# Fitting a nanobody to a mycobacterial kinase

How does a binder grip a surface that mixes oily and polar chemistry? This site, on a serine/threonine protein kinase from Mycolicibacterium insubricum, sets prolines and aromatic rings beside arginines and serine. A nanobody must cover the former without stranding the latter's polar groups.

Target sequence, possibly a single domain: MLPPGIDGNGCAPDTAGSTQPSIVCKGSGTAGDPSRLTLTGAGDKAGLDAAFNQVVNRTKVVLCPGNIQSPGPWRRSAAPQVSAGTLMCGWQDKTPVVAWTDESRLLVVVAEGAPGVDALTALYRWWTTHS

Starting nanobody: QVQLVESGGGLVQTGGSLRLSCAASGRIDSNYIMGWFRQAPGKEREFVSSISWSGSYTFYANSVKGRFTISRDNAKNTVYLQMNSLKAEDTAVYYCAANSGPIAGPFDPIGVDYWGQGTQVTVSS

Predicted starting complex, target first:
């Protein structure tokens, strides 16, 4: 279940403000990988959308690298005719954020990277090659 | 490791046609979407067309819709781009691309796993 570059031993339940189950994982320290990954489960689509909207509301949303709509649909290469969820790129203060939903698993995933000039692009590239 | 090799480029007059081929070697399978990008001198590489493994899902940039057709032959591990009604603005190096990861929007060059080396298409009057 964990994306590449995330150490399973660095994951712990997150009980802060938790009306929904969450797991927080620390990154491996590899450049370009997320420094922190938060996974939140939802009970249904409405809960999924609500959880995702909370992330959006605390984020300065920008276009994803390559002028990709944000928030916007994303798809799996194996089944590109079917939306897999919603993707958003942005900043929380100086922290780059790539967040997405996986509708089939009812998960919200929030990836945070290290700050830097090209940090959002690096984090987005991680998403495109590791999700 | 995957290697992509393009062929079929060349010089053609306005209104003419060319068919590009992209032969893939290595482990290309049903997890991959494939497609074409192009880059004209002094411009950024831009999306042209993409196709799913089954061939049932195709995407085209607005500038080529109705003129270009993408197809594939999985027995030959090859993707084709049939380019008709060519215009001067179609002049570019055309690159084959393959991706197995998630996709946002059109087939974004940032997420591409493998690139070909490109084939030149020149459209003259």
């Amino acid at each position: 279940m964990l994306p590449p570059g995330i150490d399973g031993n660095g994951c712990a339940p997150d009980t802060a403000g938790s009306t929904q189950p969450s797991i927080v994982c620390k990154g491996s320290g590899t450049a370009g990988d997320p420094s922190r990954l938060t996974l939140t489960g939802a009970g249904d689509k409405a809960g999924l959308d609500a959880a995702f909207n909370q992330v959006v509301n605390r984020t300065k949303v920008v276009l994803c690298p390559g002028n990709i709509q944000s928030p916007g649909p994303w798809r799996r290469s194996a089944a590109p005719q079917v939306s897999a969820g919603t993707l958003m790129c942005g900043w929380q203060d100086k922290t780059p954020v790539v967040a997405w939903t996986d509708e089939s698993r009812l998960l919200v995933v929030v990836a945070e990277g290290a700050p830097g000039v090209d940090a959002l692009t690096a984090l987005y590239r991680w998403w495109t090659t590791h999700s | 490791q995957v290697q992509l090799v393009e062929s079929g480029g060349g010089l053609v007059q306005t209104g003419g046609s060319l068919r590009l081929s992209c032969a893939a070697s290595g482990r290309i399978d049903s997890n991959y979407i494939m497609g074409w990008f192009r880059q004209a001198p002094g411009k950024e590489r831009e999306f042209v067309s993409s196709i799913s493994w089954s061939g049932s899902y195709t995407f085209y940039a607005n500038s080529v819709k109705g003129r270009f057709t993408i197809s594939r032959d999985n027995a030959k591990n090859t993707v084709y781009l049939q380019m008709n009604s060519l215009k001067a603005e179609d002049t570019a190096v055309y690159y084959c691309a393959a991706n197995s990861g998630p996709i946002a929007g059109p087939f974004d060059p940032i997420g591409v796993d493998y690139w070909g080396q490109g084939t030149q298409v020149t459209v003259s009057s």

Every structure and binding effect here comes from computer modelling, not measurement. Numbering is sequential along each chain, not by an antibody scheme. Each round mutates the parent, the best nanobody so far.

## CDR1 and CDR2 around target R75 to Q81

Problem 1. Binder N31 grazes target S77 and A78, while binder Y57 rests on target P80 and Q81. What do N31->S and Y57->R do together?

Solution. The pair is predicted to be harmful, and the parent stays. No reliable complex emerges. Losing a ring against proline could matter, but neither mutation is isolated.

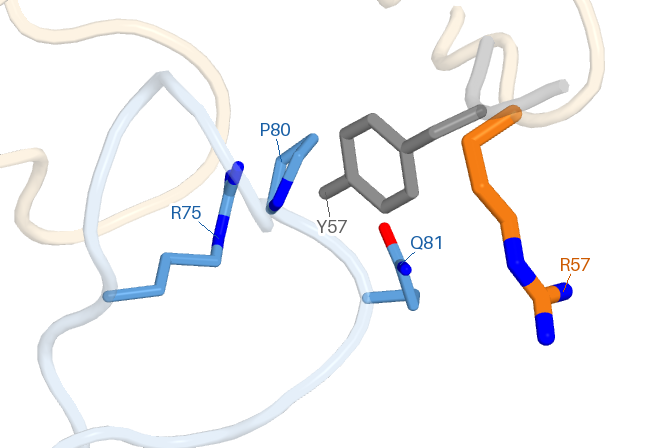
Y57->R near target R75, P80 and Q81, with the old side chain gray, the new one orange and target residues blue. These views use one predicted model apiece and draw its polar contacts as dashes; the description keeps to bonds found in a majority of the models.

Problem 2. Binder F59 lies against target R75. How does F59->M fare?

Solution. It is predicted to boost binding and is carried forward. M59 has no lasting target contact, so the contacts do not explain the gain. Flexible methionine may be easier to accommodate than a rigid ring.

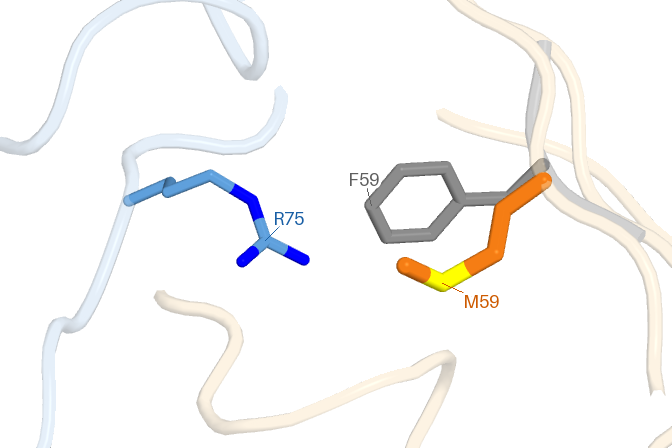
F59->M beside target R75.

## The loops on either side of the site

Problem 3. Binder I33 sits against target S77 and P80, and binder D108 touches and hydrogen-bonds to target Y124. What follows from I33->L with D108->N?

Solution. The pair is predicted to be beneficial and becomes the parent. L33 keeps the same partners. N108 retains target Y124, adds packing on I68 and hydrogen-bonds to the P65 backbone. Unlike aspartate, asparagine can donate to a backbone carbonyl, which may help, though credit cannot be divided.

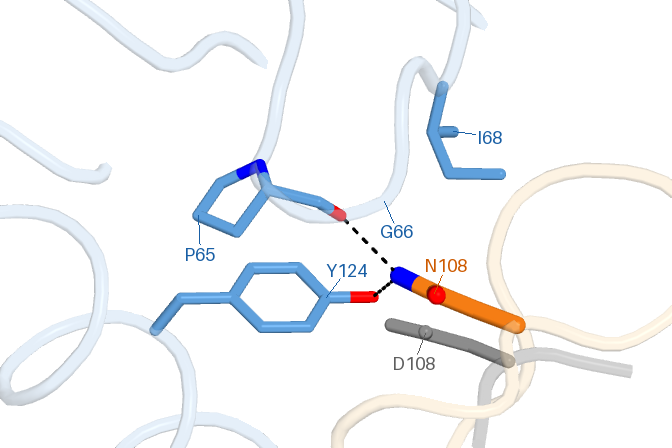
D108->N among target P65, G66, I68 and Y124.

Problem 4. Binder M59 has no persistent partner on the target. What about the reversal, M59->F?

Solution. It is predicted to be strongly deleterious, so methionine stays. The model finds no convincing placement. Since the starting design docks with F59, the ring's cost may depend on the mutations from round 3.

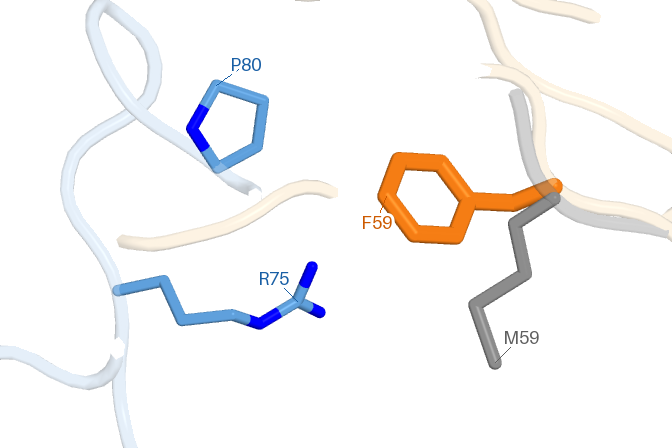
M59->F overlaid on the parent's pose, near target R75 and P80.

Problem 5. Binder I110 nestles against target P65, G66, Y124 and R125. What does I110->V change?

Solution. It is predicted to be neutral, and the parent is retained. V110 loses target G66 but keeps the rest, while binder P102 picks up target S131. A smaller branched hydrocarbon apparently suffices.

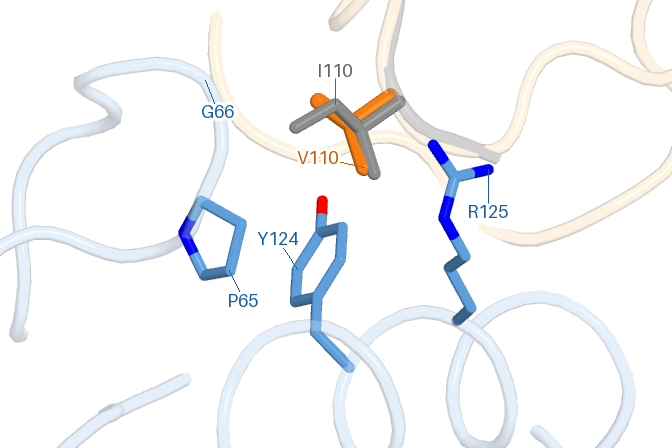
I110->V against target P65, G66, Y124 and R125.

## CDR1 beside target S77 and A78

Problem 6. Binder Y32 only brushes target S77. What is the effect of Y32->Q?

Solution. It is predicted to diminish binding and is dropped. Q32 is just as marginal, although binder N31 gains packing and a backbone hydrogen bond with target A78. Tyrosine may matter mainly for shaping the binder's own loops.

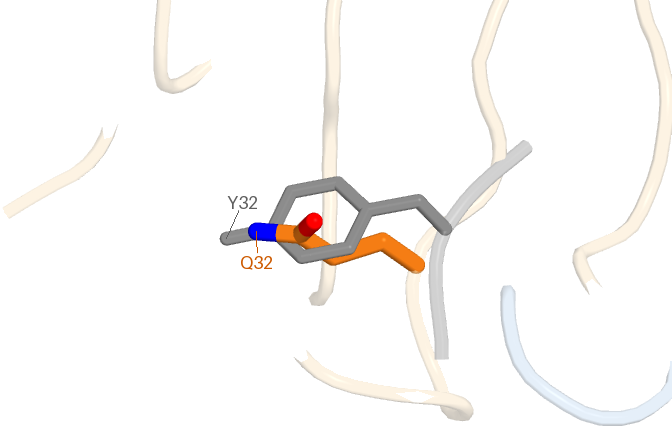
Y32->Q, with no target residue near enough to draw.

Problem 7. Binder N31 skims target S77 and A78. How does N31->D compare?

Solution. It is predicted to be harmless but offers no gain, so N31 remains. D31 makes the same faint contacts, suggesting that this edge tolerates a negative charge.

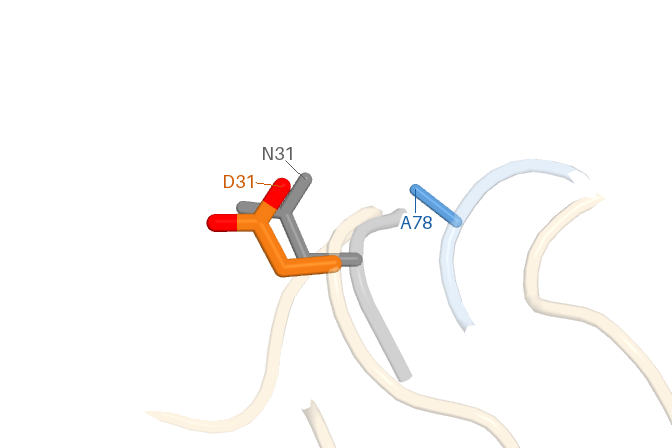
N31->D beside target A78.

## CDR3 and CDR1 around the target's helix and strand

Problem 8. Binder L33 meets target S77 and P80, and binder I110 meets target P65, G66, Y124 and R125. What comes of L33->F plus I110->T?

Solution. Together they are predicted to be very harmful and are discarded. No dependable pose results. The ring could crowd position 33, or threonine's hydroxyl could suit a nonpolar contact poorly.

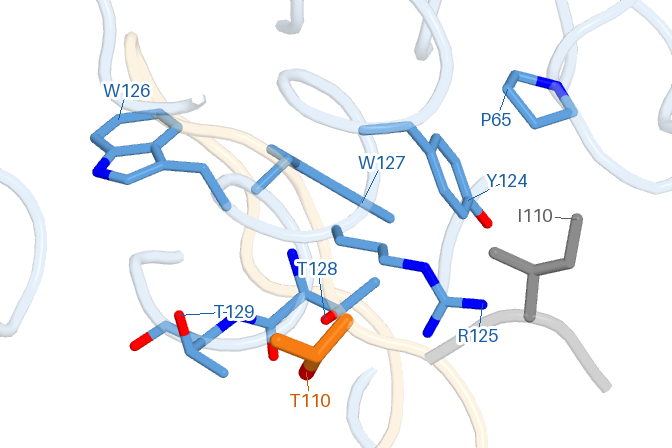
I110->T overlaid on the parent's pose, near target P65, Y124, R125 and T128.

Problem 9. Binder S30 lightly touches target A78, and binder A104 starts out against target W127. What happens with S30->Y and A104->W?

Solution. Predicted binding diminishes sharply, and the parent stands. The complex cannot be modelled with confidence. Both mutations add large rings, so crowding at either position is plausible.

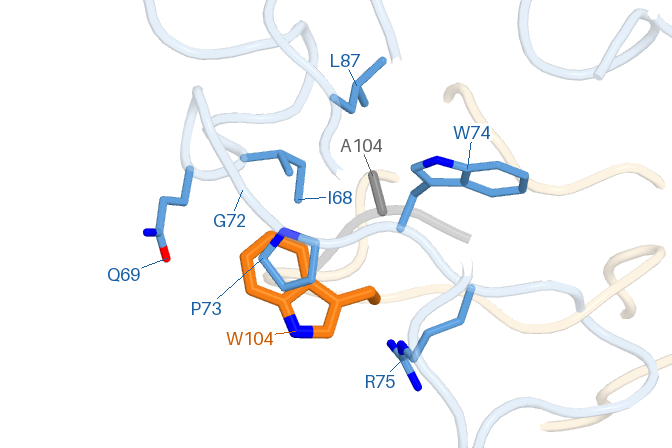
A104->W overlaid on the parent's pose, near target I68, W74, R75 and L87.

Problem 10. Binder G111 makes glancing contact with target R125 and T128. What does G111->P do?

Solution. It is predicted to be highly deleterious and is rejected. The nanobody docks differently, with P111 against target I68. Proline restricts the backbone and lacks an amide hydrogen, so it probably reshapes CDR3.

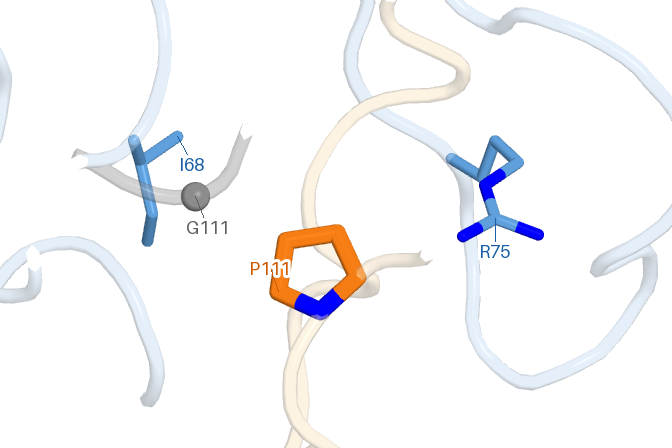
G111->P near target I68 and R75, with the parent overlaid on the variant's pose.

Problem 11. Binder S30 grazes target A78, while binder I103 pairs backbones with target R75 and leans on S77. How do S30->I and I103->L fare?

Solution. The combination is predicted to be severely harmful and is set aside. No trustworthy pose remains. Isoleucine's branching near the backbone favors extended strands, which may matter at 103, but the change at 30 could also be responsible.

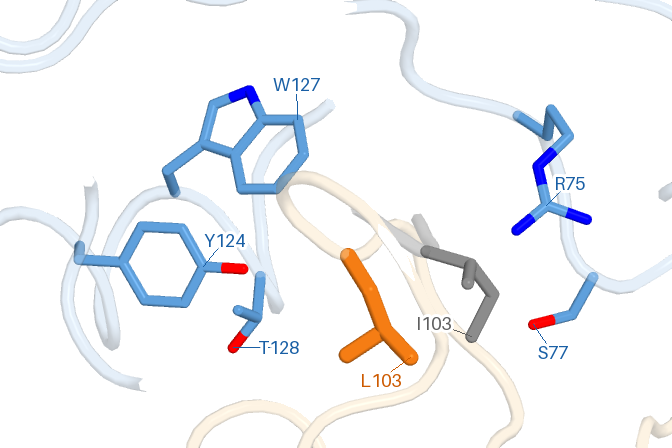
I103->L overlaid on the parent's pose, near target R75, S77 and W127.

## The rim at target S77 and the patch around Y124

Problem 12. Binder N31 skims target S77 and A78. Binder N108 hydrogen-bonds to target Y124 and the P65 backbone, and packs against I68 and Y124. What about N31->D with N108->S?

Solution. The pair is predicted to diminish binding, leaving the parent in place. D31 stays peripheral, and S108 holds no stable contact. Because N31->D alone is neutral, the likely cause is serine being too short to bridge this patch.

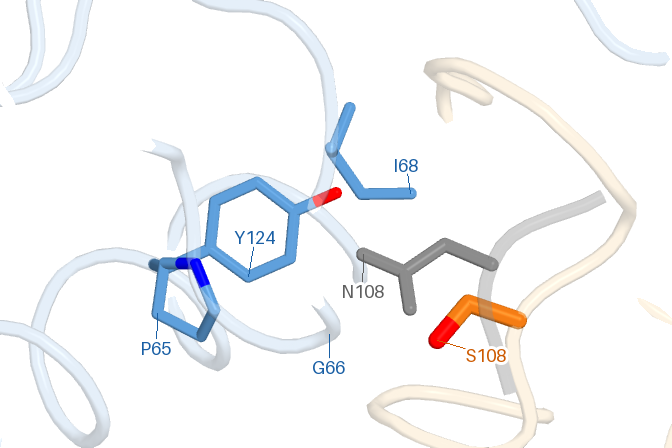
N108->S near target P65, G66, I68 and Y124.

Problem 13. Binder Y32 has only a faint contact with target S77. What does Y32->A bring?

Solution. A large loss of binding is predicted, and tyrosine stays. A32 has no consistent contact. Binder N31 and S100 gain backbone hydrogen bonds to target S77, and N31 settles against A78, but binder L33 and N99 lose hold of S77. This rearrangement again suggests that tyrosine positions its neighbors.

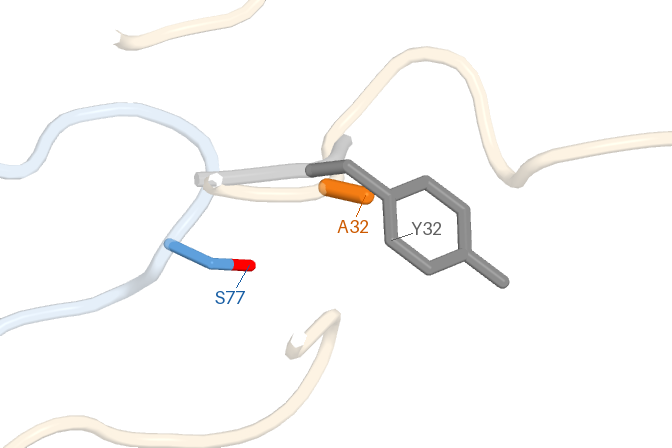
Y32->A near target S77.

Problem 14. Binder Y32 brushes target S77, and binder N108 links target P65, I68 and Y124. What follows from Y32->T and N108->H?

Solution. They are predicted to be strongly deleterious and are not kept. T32 loses touch with the target, and H108 rests only on target G66. Binder L33 leaves target P80, although binder I110 gains a backbone hydrogen bond to target R125. Either mutation could drive the loss.

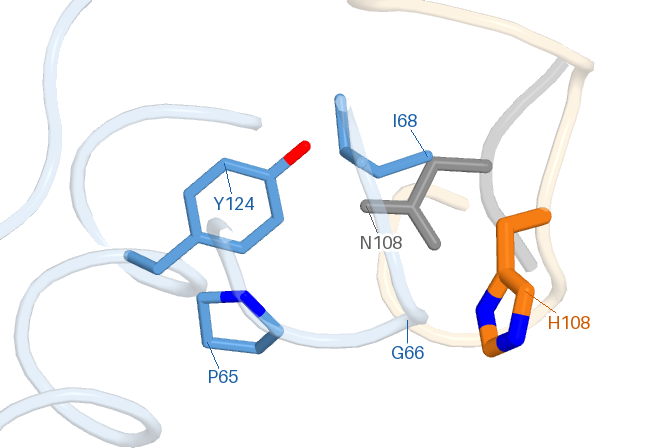
N108->H among target P65, G66, I68 and Y124.

## CDR3 along the target's strand and helix

Problem 15. Binder N99 hydrogen-bonds to target S77 through both backbone and side chain. How does N99->F perform?

Solution. It is predicted to be harmful, so asparagine remains. F99 scarcely reaches target S77, though binder P102 gains target S131. The lost hydrogen bonds are the likely cost, since a phenyl ring cannot stand in for an amide.

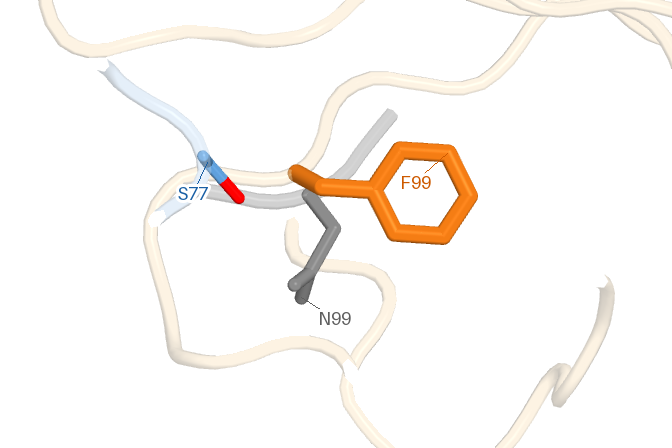
N99->F beside target S77.

Problem 16. Binder I103 bonds backbone to backbone with target R75 and packs against S77. What is the result of I103->W?

Solution. It is predicted to diminish binding greatly and is dropped. Yet W103 keeps those interactions, adds packing on target R75 and hydrogen-bonds to S77, while binder P102 gains target S131. The contacts do not account for the loss; the bulky ring may strain the loop.

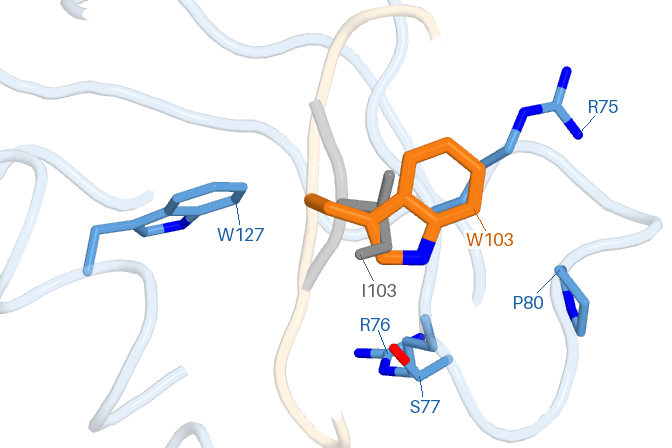
I103->W among target R75, R76, S77, P80 and W127.

Problem 17. Binder G111 just reaches target R125 and T128. What does G111->D do?

Solution. It is predicted to be helpful and becomes the parent. D111 hydrogen-bonds to target Y124, and binder G101 gains a backbone pairing with target S77. The carboxylate probably helps by accepting from the tyrosine hydroxyl. Target R125 is nearby, but no salt bridge appears.

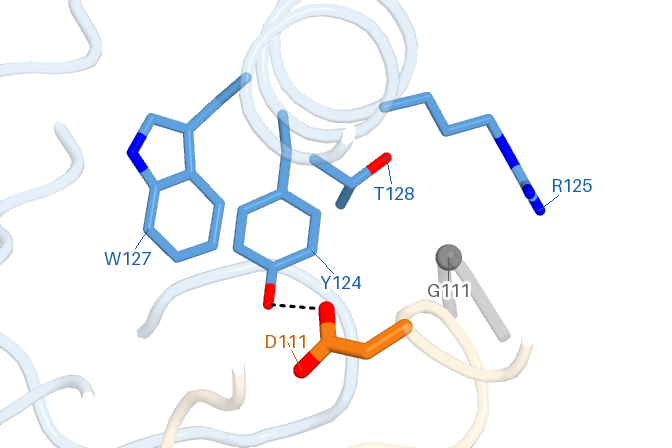
G111->D near target Y124, R125, W127 and T128.

## What this target wants

The best design carries I33->L, F59->M, D108->N and G111->D. It is predicted to bind far better than the start, with a confidently modelled interface.

Its sequence: QVQLVESGGGLVQTGGSLRLSCAASGRIDSNYLMGWFRQAPGKEREFVSSISWSGSYTMYANSVKGRFTISRDNAKNTVYLQMNSLKAEDTAVYYCAANSGPIAGPFNPIDVDYWGQGTQVTVSS

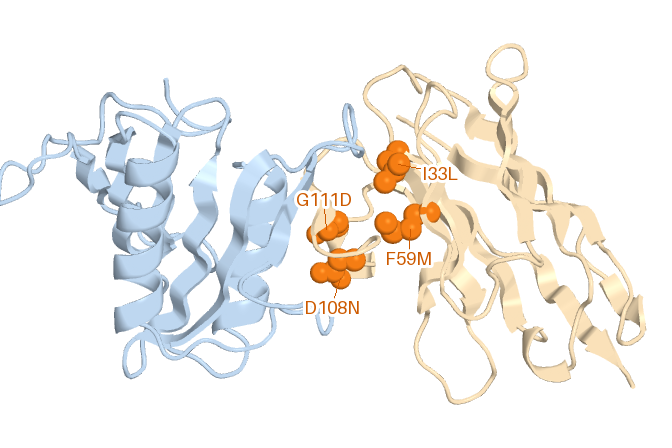
The whole final complex, with the target pale blue, the binder pale orange and side chains that differ from the start as orange spheres.

The predictions favor a CDR3 that hydrogen-bonds to target R75 and S77 through the backbone of binder G101, I103, G105 and P106, supported by the amide of N99. Binder P102 covers target W74, W127 and T128, while binder L33, S52 and Y57 surround target P80.

Around target Y124, they favor an amide at binder 108 that also reaches the target P65 backbone, a carboxylate at 111, and isoleucine or valine at 110. They also prefer binder Y32 and M59, despite little direct contact.

They disfavor replacing binder Y32 with smaller residues, and placing phenylalanine at 59 or 99, tryptophan at 103, serine at 108 or proline at 111. On this surface, extra contacts alone do not ensure stronger predicted binding.